Engineer: The target is a LexA repressor DNA-binding domain-containing protein from Streptomyces: MEVLAEPGGRAVDVVKEAVVAAAVTGSPVPRQSGQLARAVLAPEYQRVISVLETEAAAGRDKVRARELAAALGLEAVPAKIEGVRSRAKRLAERGWIARHQSGEFSILTV

The starting nanobody, numbered sequentially along its chain, is: QVQLVESGGALVQPGGSLRLSCAASGFTFSTSIFRWYRQAPGKEREWVAGITSDGTKTSYEDSVEGRFTISRDDARNTVYLQMNSLKPEDTAVYYCAAWVYLGPGLVRNYWGQGTQVTVSS

Predicted structure:
């Protein structure tokens, strides 16, 4: 019998590690610790980052989901815009980009 | 040690031209985004122009578009701002900014010390 379910400091650490691993490997967006290359992301996530980098060069530090969808060549319909917003939110939650209190997105500046 | 050194600021007559240079060192130039900013007395620092890391896209603040040209010379690790048809309103300290690539979606911003441009008759 696998005893990974037994309580204790080791069991808590295993569950914590399993949750982190699932979030990294089972999610389309793994957590960025500064070591992960762009290529670990599915192409649609890579394109979100690329748009934000291009917009930053053009003096547009913050980008709304509608603007992001337009830059990605998507139809300006609610379903497409919400899909892009969801992808950008996941990237932000996992430390790849920033989400501002306005709801806009940007590259991370350190 | 990252360094950005602006040069070329001067006193010039209205209608004149200047070329600003930004010599960069201490980081990978070819993957970095560059911007020019300016700050006039009593005003906030404002974005003037930007250029992508591969140099294929440039952009300008409305009041300088058509008069100013940003460019980069990757062989010399230098960014330029060619400023033509200068107006008294262009009087400011001009700053080079480098957005140094650290990873996907991640940059570090560095500033130069600035160079003074004064346009007066």
């Amino acid at each position: 019998m696998e005893v990974l379910a037994e309580p204790g400091g080791r069991a808590v650490d295993v569950v914590k590690e399993a949750v982190v691993a699932a979030a990294v490997t089972g999610s389309p967006v793994p957590r960025q610790s500064g070591q992960l290359a762009r290529a670990v992301l599915a192409p649609e996530y890579q394109r979100v980052i690329s748009v934000l980098e291009t917009e930053a060069a053009a003096g547009r530090d913050k980008v709304r989901a509608r603007e992001l969808a337009a830059a990605l060549g998507l139809e300006a319909v609610p379903a497409k815009i919400e899909g892009v917003r969801s992808r950008a939110k996941r990237l932000a939650e996992r430390g790849w980009i920033a989400r501002h209190q306005s709801g806009e997105f940007s590259i991370l500046t350190v | 040690q990252v360094q950005l050194v602006e040069s070329g600021g001067a006193l010039v007559q209205p209608g004149g031209s200047l070329r600003l240079s930004c010599a960069a060192s201490g980081f990978t130039f070819s993957t970095s985004i560059f911007r020019w900013y300016r700050q006039a007395p009593g005003k906030e620092r404002e974005w003037v122009a930007g250029i992508t890391s591969d140099g294929t896209k440039t952009s300008y603040e409305d009041s300088v578009e058509g008069r100013f040209t940003i460019s980069r010379d990757d062989a010399r690790n230098t960014v330029y701002l060619q400023m033509n048809s200068l107006k008294p309103e262009d009087t400011a300290v001009y700053y080079c900014a480098a957005w140094v690539y650290l990873g996907p979606g991640l940059v570090r911003n560095y500033w130069g010390q600035g160079t003074q441009v004064t346009v007066s008759s």

Analyst: All structures and binding outcomes here are computed, not measured.

Engineer: How does T52→D, in the binder's CDR2, alter recognition of the target?

Analyst: Predicted recognition worsens sharply. T52 rests against target A57, in a helix, whereas the aspartate variant has no reliable binding pose. A charge may be poorly tolerated beside that nonpolar alanine. The starting design remains the parent, on which the next variant is built.

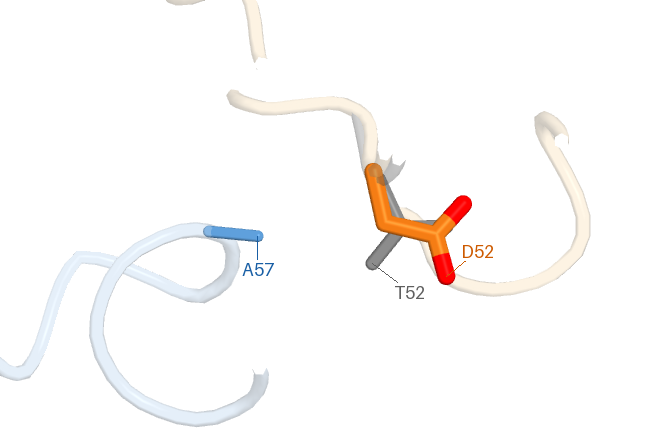
T52→D laid onto the parent's pose near target A57, with the old side chain gray, the new one orange and target residues blue. Each close-up shows one of several predicted models, with close polar atoms joined by dashes; the text counts only contacts that most of the models share.

Engineer: Is P104→H, in CDR3, better, worse or the same as the parent?

Analyst: About the same in predicted binding, so proline stays. P104 lies against target R38, I49 and W96, while histidine only grazes target S33. The pose shifts: binder G105 and L106 lose contacts, and binder R35, W47 and T52 gain some on the target helix. These changes may cancel out.

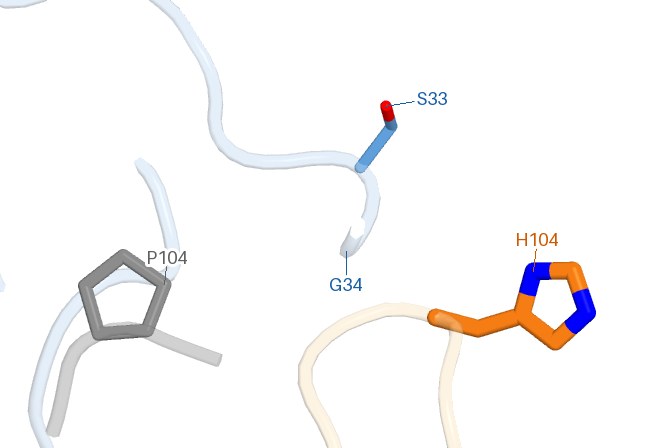
P104→H near target S33 and G34, with the parent laid onto the new pose.

Engineer: Is binding gained or reduced with W99→L in CDR3?

Analyst: Gained, by a large predicted margin, and this becomes the parent. Tryptophan presses against target A56 and I107, which leucine hardly reaches. Binder P104 loses target I49, but binder R35 now meets target A57, and framework W47 hydrogen-bonds to that alanine's backbone. Removing the bulky ring plausibly lets the helix settle closer to these neighbours.

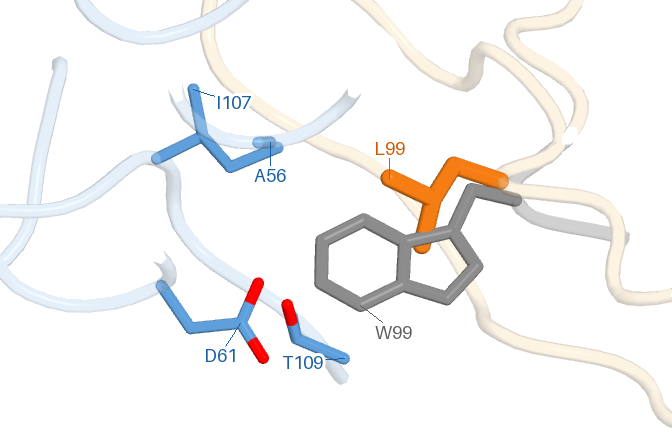
W99→L with target A56, D61, I107 and T109.

Engineer: Sort R35→E, in CDR1, into stronger binder, weaker binder or no change.

Analyst: A much weaker binder by prediction, with no dependable pose. R35 forms a salt bridge with target D61, hydrogen-bonds to the backbone of target A56 and leans on A57. Glutamate cannot donate that hydrogen bond and probably repels D61. Arginine stays.

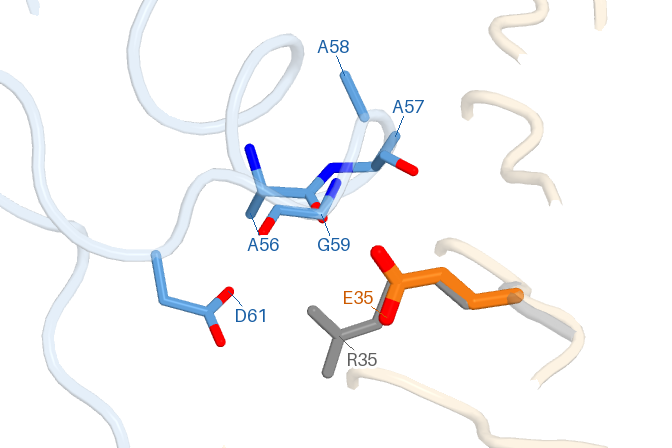
R35→E laid onto the parent's pose, with target A56, A57, A58, G59 and D61.

Engineer: What does I33→R, also in CDR1, do to recognition?

Analyst: Modelled recognition is far worse, so isoleucine stays. I33 fits against target E53 and A57, and with arginine no convincing complex emerges. Although arginine could in principle pair with E53, this spot seems to suit a compact hydrophobic side chain.

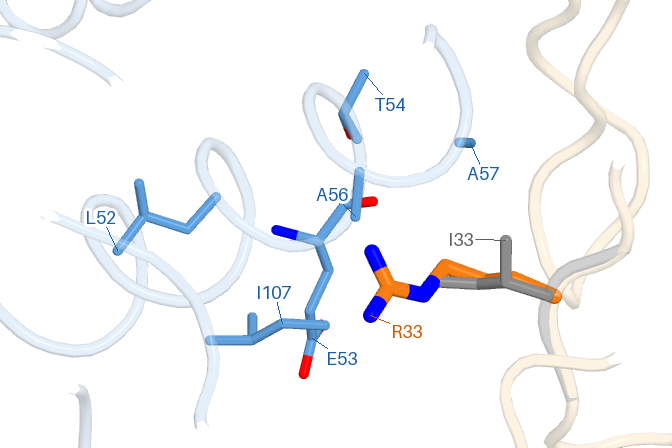
I33→R laid onto the parent's pose, with target L52, E53, T54, A56, A57 and I107.

Engineer: Is Y101→W, in CDR3, better than the parent, worse or the same?

Analyst: Worse in the prediction, and it is dropped. Tyrosine only brushes target R38 and E53, while tryptophan sits against target G34 in a shifted pose. Binder P104 loses target R38 and W96, and binder G105 loses its backbone hydrogen bond to target E53. The new contact apparently does not compensate.

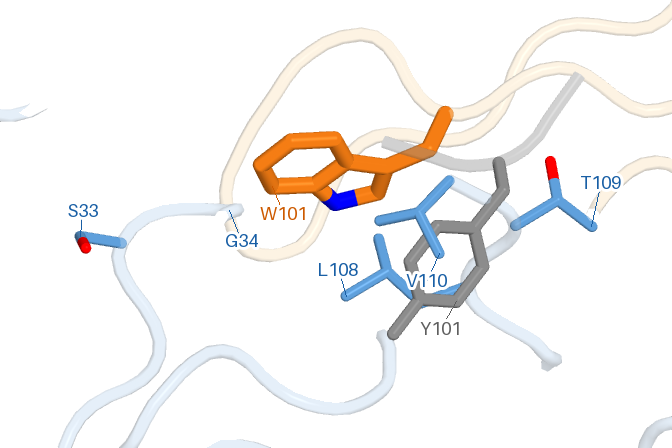
Y101→W with target S33, G34, L108, T109 and V110, the parent laid onto the new pose.

Engineer: Does S59→H, in CDR2, gain or reduce binding?

Analyst: Neither; computed binding is about level, and serine stays. Serine contacts target A58, and histidine reaches both A57 and A58. There seems to be room for a ring here, but the wider contact brings no clear benefit.

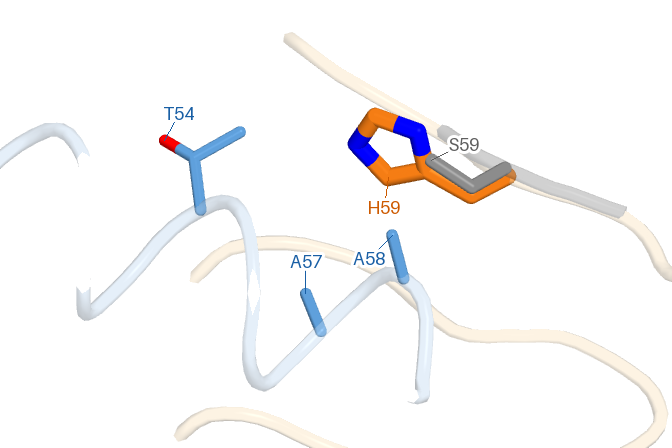
S59→H with target T54, A57 and A58.

Engineer: Where does the binder's T52→H belong: stronger, weaker or no change?

Analyst: Weaker, as modelled, so it is set aside. In this parent threonine skims target T54 and A57, and histidine likewise skims E53 and T54. Binder L99 gains contact with target I107 and binder Y101 bonds to target E53. However, binder P104 loses target R38 and W96, and binder G105 loses its bond to E53, which may be a poor exchange.

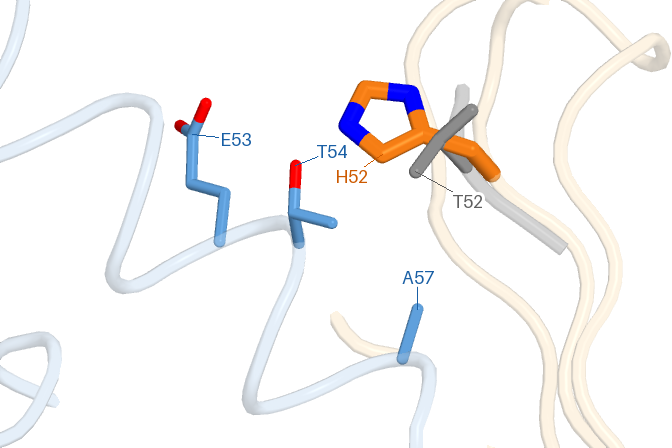
T52→H with target E53, T54 and A57.

Engineer: How does T52→R at the same position change recognition?

Analyst: It is predicted to worsen greatly, and threonine stays. In place of threonine's faint contacts, arginine makes a salt bridge with target E53 and both touches and hydrogen-bonds to target T54. Those contacts look favorable and do not explain the result.

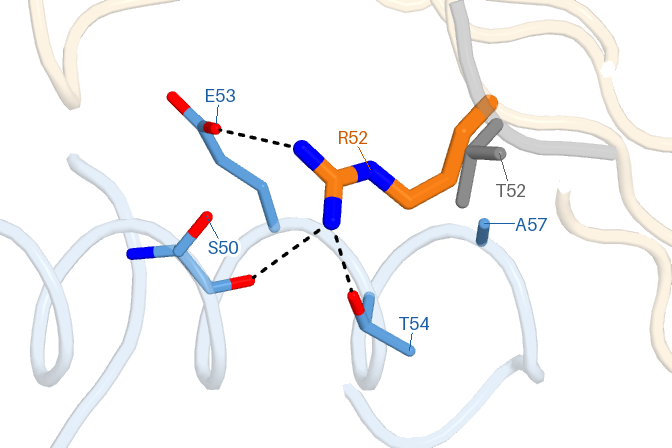
T52→R with target S50, E53, T54 and A57.

Engineer: Is the binder with R35→V better, worse or the same?

Analyst: Far worse by prediction, with no trustworthy pose, so the parent stands. Valine is short and nonpolar, and can supply neither the salt bridge to target D61 nor the hydrogen bond to target A56. Merely avoiding a negative charge here appears insufficient.

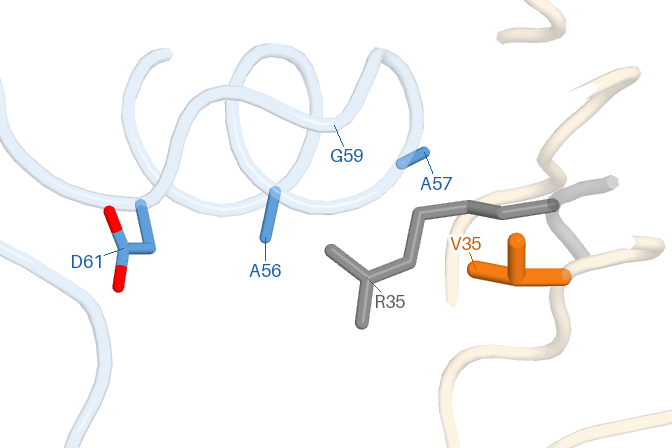
R35→V with target A56, A57, G59 and D61.

Engineer: Is binding gained or reduced with T31→S in CDR1?

Analyst: Neither; expected binding is essentially unchanged, and threonine is retained. Neither residue holds a steady contact with the target. Some contacts rearrange around binder W47, Y101, P104 and G105, with no evident net effect.

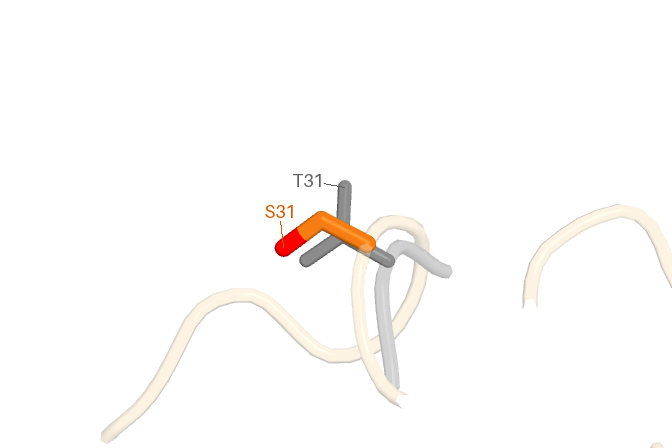
T31→S, with no target residue close enough to be drawn.

Engineer: Does G105→E, in CDR3, count as stronger, weaker or no change?

Analyst: A stronger binder in the prediction, and the new parent. Glycine uses its backbone to hydrogen-bond with target E53 and L108. Glutamate instead forms a salt bridge with target R38, bonds to its backbone and lies against both R38 and target W96. Binder Y101 now bonds to E53, while binder P104 moves from R38 and W96 to the target's loop residues Q35 and L36. The charge pairing probably helps, and the rearrangement may too.

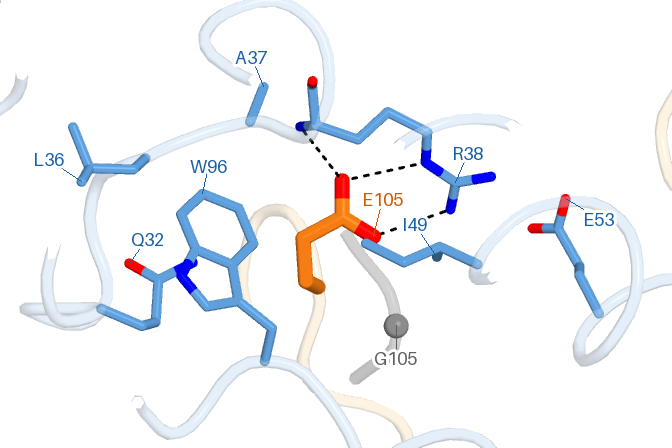
G105→E with target Q32, L36, A37, R38, I49, E53 and W96.

Engineer: How does Y101→F alter the way the binder recognises the target?

Analyst: Computed recognition falls steeply, so tyrosine stays. Phenylalanine lacks the hydroxyl, and the hydrogen bond to target E53 disappears. The ring meets target I107 in a shifted pose, and binder P104, E105 and L106 lose target L36, W96 and L108, respectively. The hydroxyl, which tryptophan also lacks, may help hold CDR3 in place.

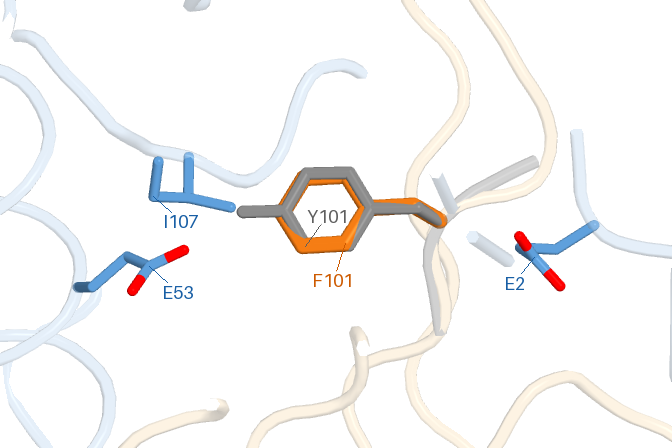
Y101→F with target E2, E53 and I107, the parent laid onto the new pose.

Engineer: Is G50→F, in CDR2, better, worse or the same as the parent?

Analyst: Much worse, as computed, and it is not kept. Glycine sits just within reach of target A57, and the phenylalanine variant cannot be placed with confidence. A large ring probably takes up space that the target helix needs.

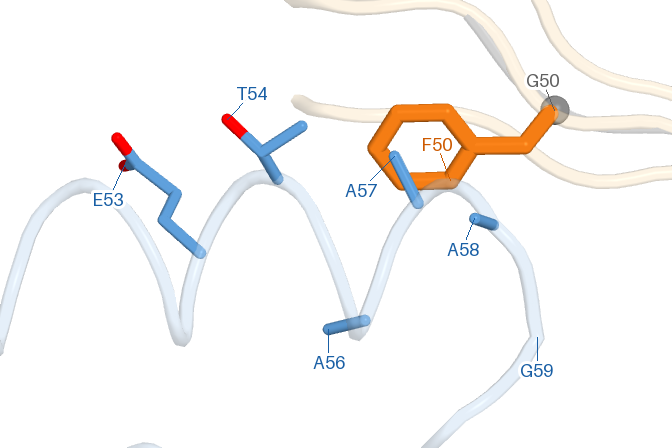
G50→F laid onto the parent's pose, with target E53, T54, A56, A57, A58 and G59.

Engineer: Does the binder gain or lose affinity with R35→Y?

Analyst: It is predicted to lose heavily, and no reliable pose forms. Tyrosine can donate a hydrogen bond, but it has no positive charge for target D61, and its rigid ring may not follow arginine's path past target A56 and A57. The parent is unchanged.

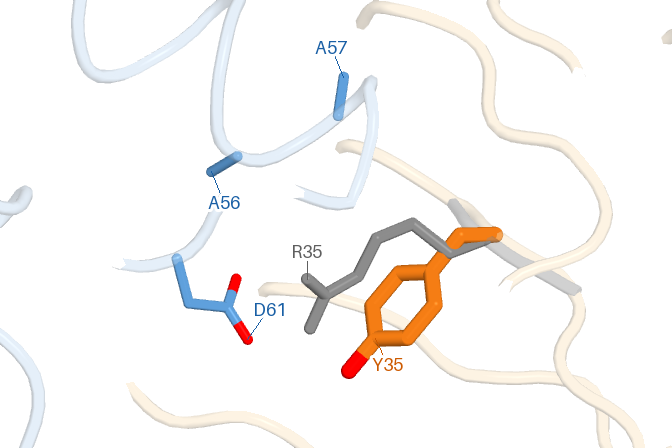
R35→Y laid onto the parent's pose, with target A56, A57 and D61.

Engineer: Sort the binder's G50→M replacement: stronger, weaker or no change.

Analyst: Far weaker by prediction, so glycine stays. Its light touch on target A57 gives way to a complex with no settled arrangement. Methionine is flexible yet fares like phenylalanine, which suggests that bulk itself is the problem.

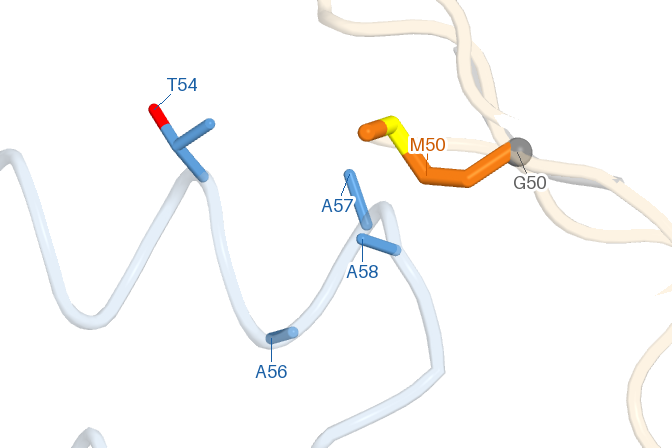
G50→M laid onto the parent's pose, with target T54, A56, A57 and A58.

Engineer: What happens to recognition with L102→I in CDR3?

Analyst: Predicted recognition improves, and this variant becomes the parent. Both side chains only graze target V110, so the contacts do not account for the gain. Isoleucine branches closer to the backbone and might steady the loop, but that is conjecture.

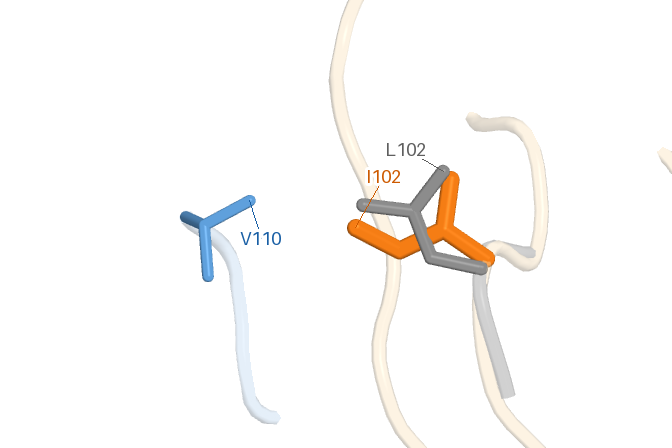
L102→I with target V110.

Engineer: Is I51→L, in CDR2, better, worse or the same?

Analyst: About the same in modelled binding, so isoleucine stays. Either residue makes only marginal contact with target A57. Binder T52 gains contact with target T54, without a clear advantage.

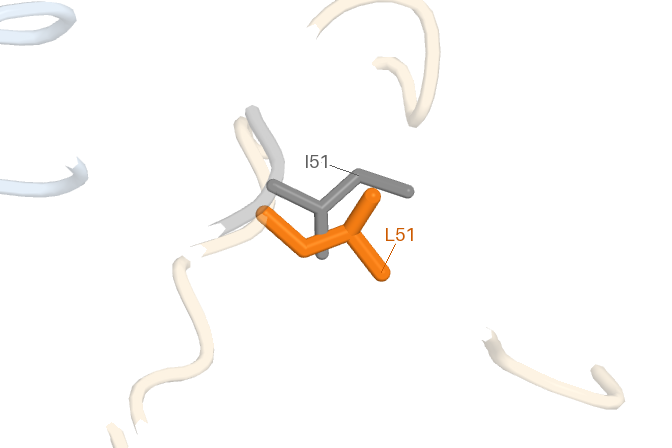
I51→L, with no target residue near enough to be drawn.

Engineer: Is binding gained or reduced with the binder's R35→F?

Analyst: Greatly reduced in the prediction, with no credible pose, and arginine is kept. Phenylalanine could offer a nonpolar surface to target A57, but no hydrogen bond to A56 or salt bridge to D61. As with glutamate, valine and tyrosine, losing arginine's combination of reach and positive charge is the likely cause.

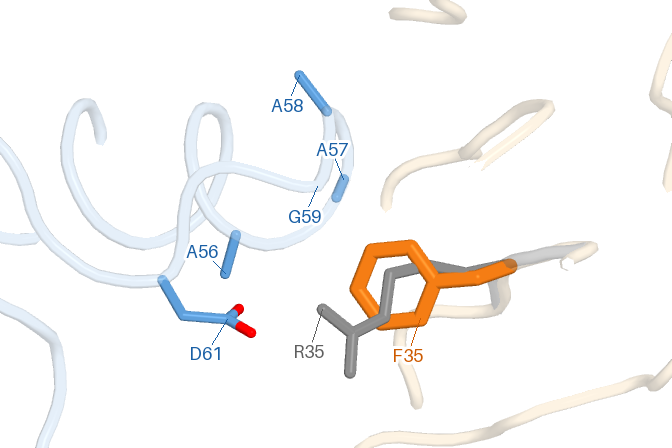
R35→F laid onto the parent's pose, with target A56, A57, A58, G59 and D61.

Engineer: Which design ranks best overall?

Analyst: The one carrying W99→L, G105→E and L102→I. It is predicted to bind far better than the start, and its interface is modelled with confidence. Its sequence is: QVQLVESGGALVQPGGSLRLSCAASGFTFSTSIFRWYRQAPGKEREWVAGITSDGTKTSYEDSVEGRFTISRDDARNTVYLQMNSLKPEDTAVYYCAALVYIGPELVRNYWGQGTQVTVSS

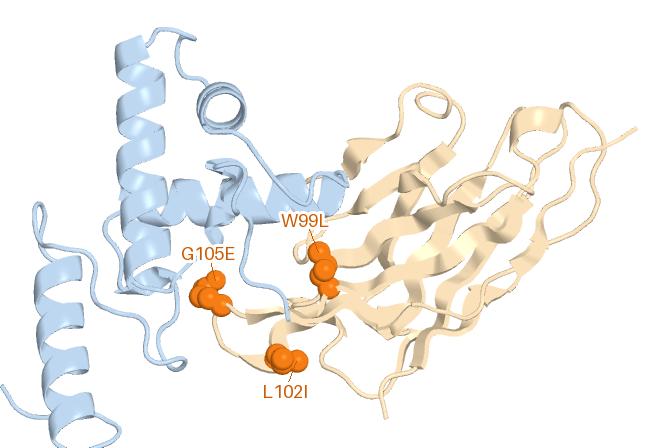
The whole final complex, with the target pale blue, the binder pale orange and the side chains that differ from the start as orange spheres.

Engineer: What does this target want from a binder?

Analyst: The predictions favor a close fit around the target helix at E53 to A58. On the binder, that means arginine at 35 to pair with target D61, hydrophobic isoleucine at 33, glycine at 50, small neutral threonine at 52, and leucine rather than tryptophan at 99. In CDR3, they favor glutamate at 105 for target R38, tyrosine at 101, which in the best design bonds to both R38 and E53, and isoleucine at 102.

Binder W47 also holds the helix, and binder L106, V107 and R108 run along target residues 107 to 110, with V107 pairing backbone to backbone, though no variant tests these positions. Binder positions 31, 51, 59 and 104 each tolerate the one replacement tried. The predictions argue against replacing R35 or Y101, adding bulk at 50, putting arginine at 33, or placing a charged or larger residue at 52, even when it adds contacts.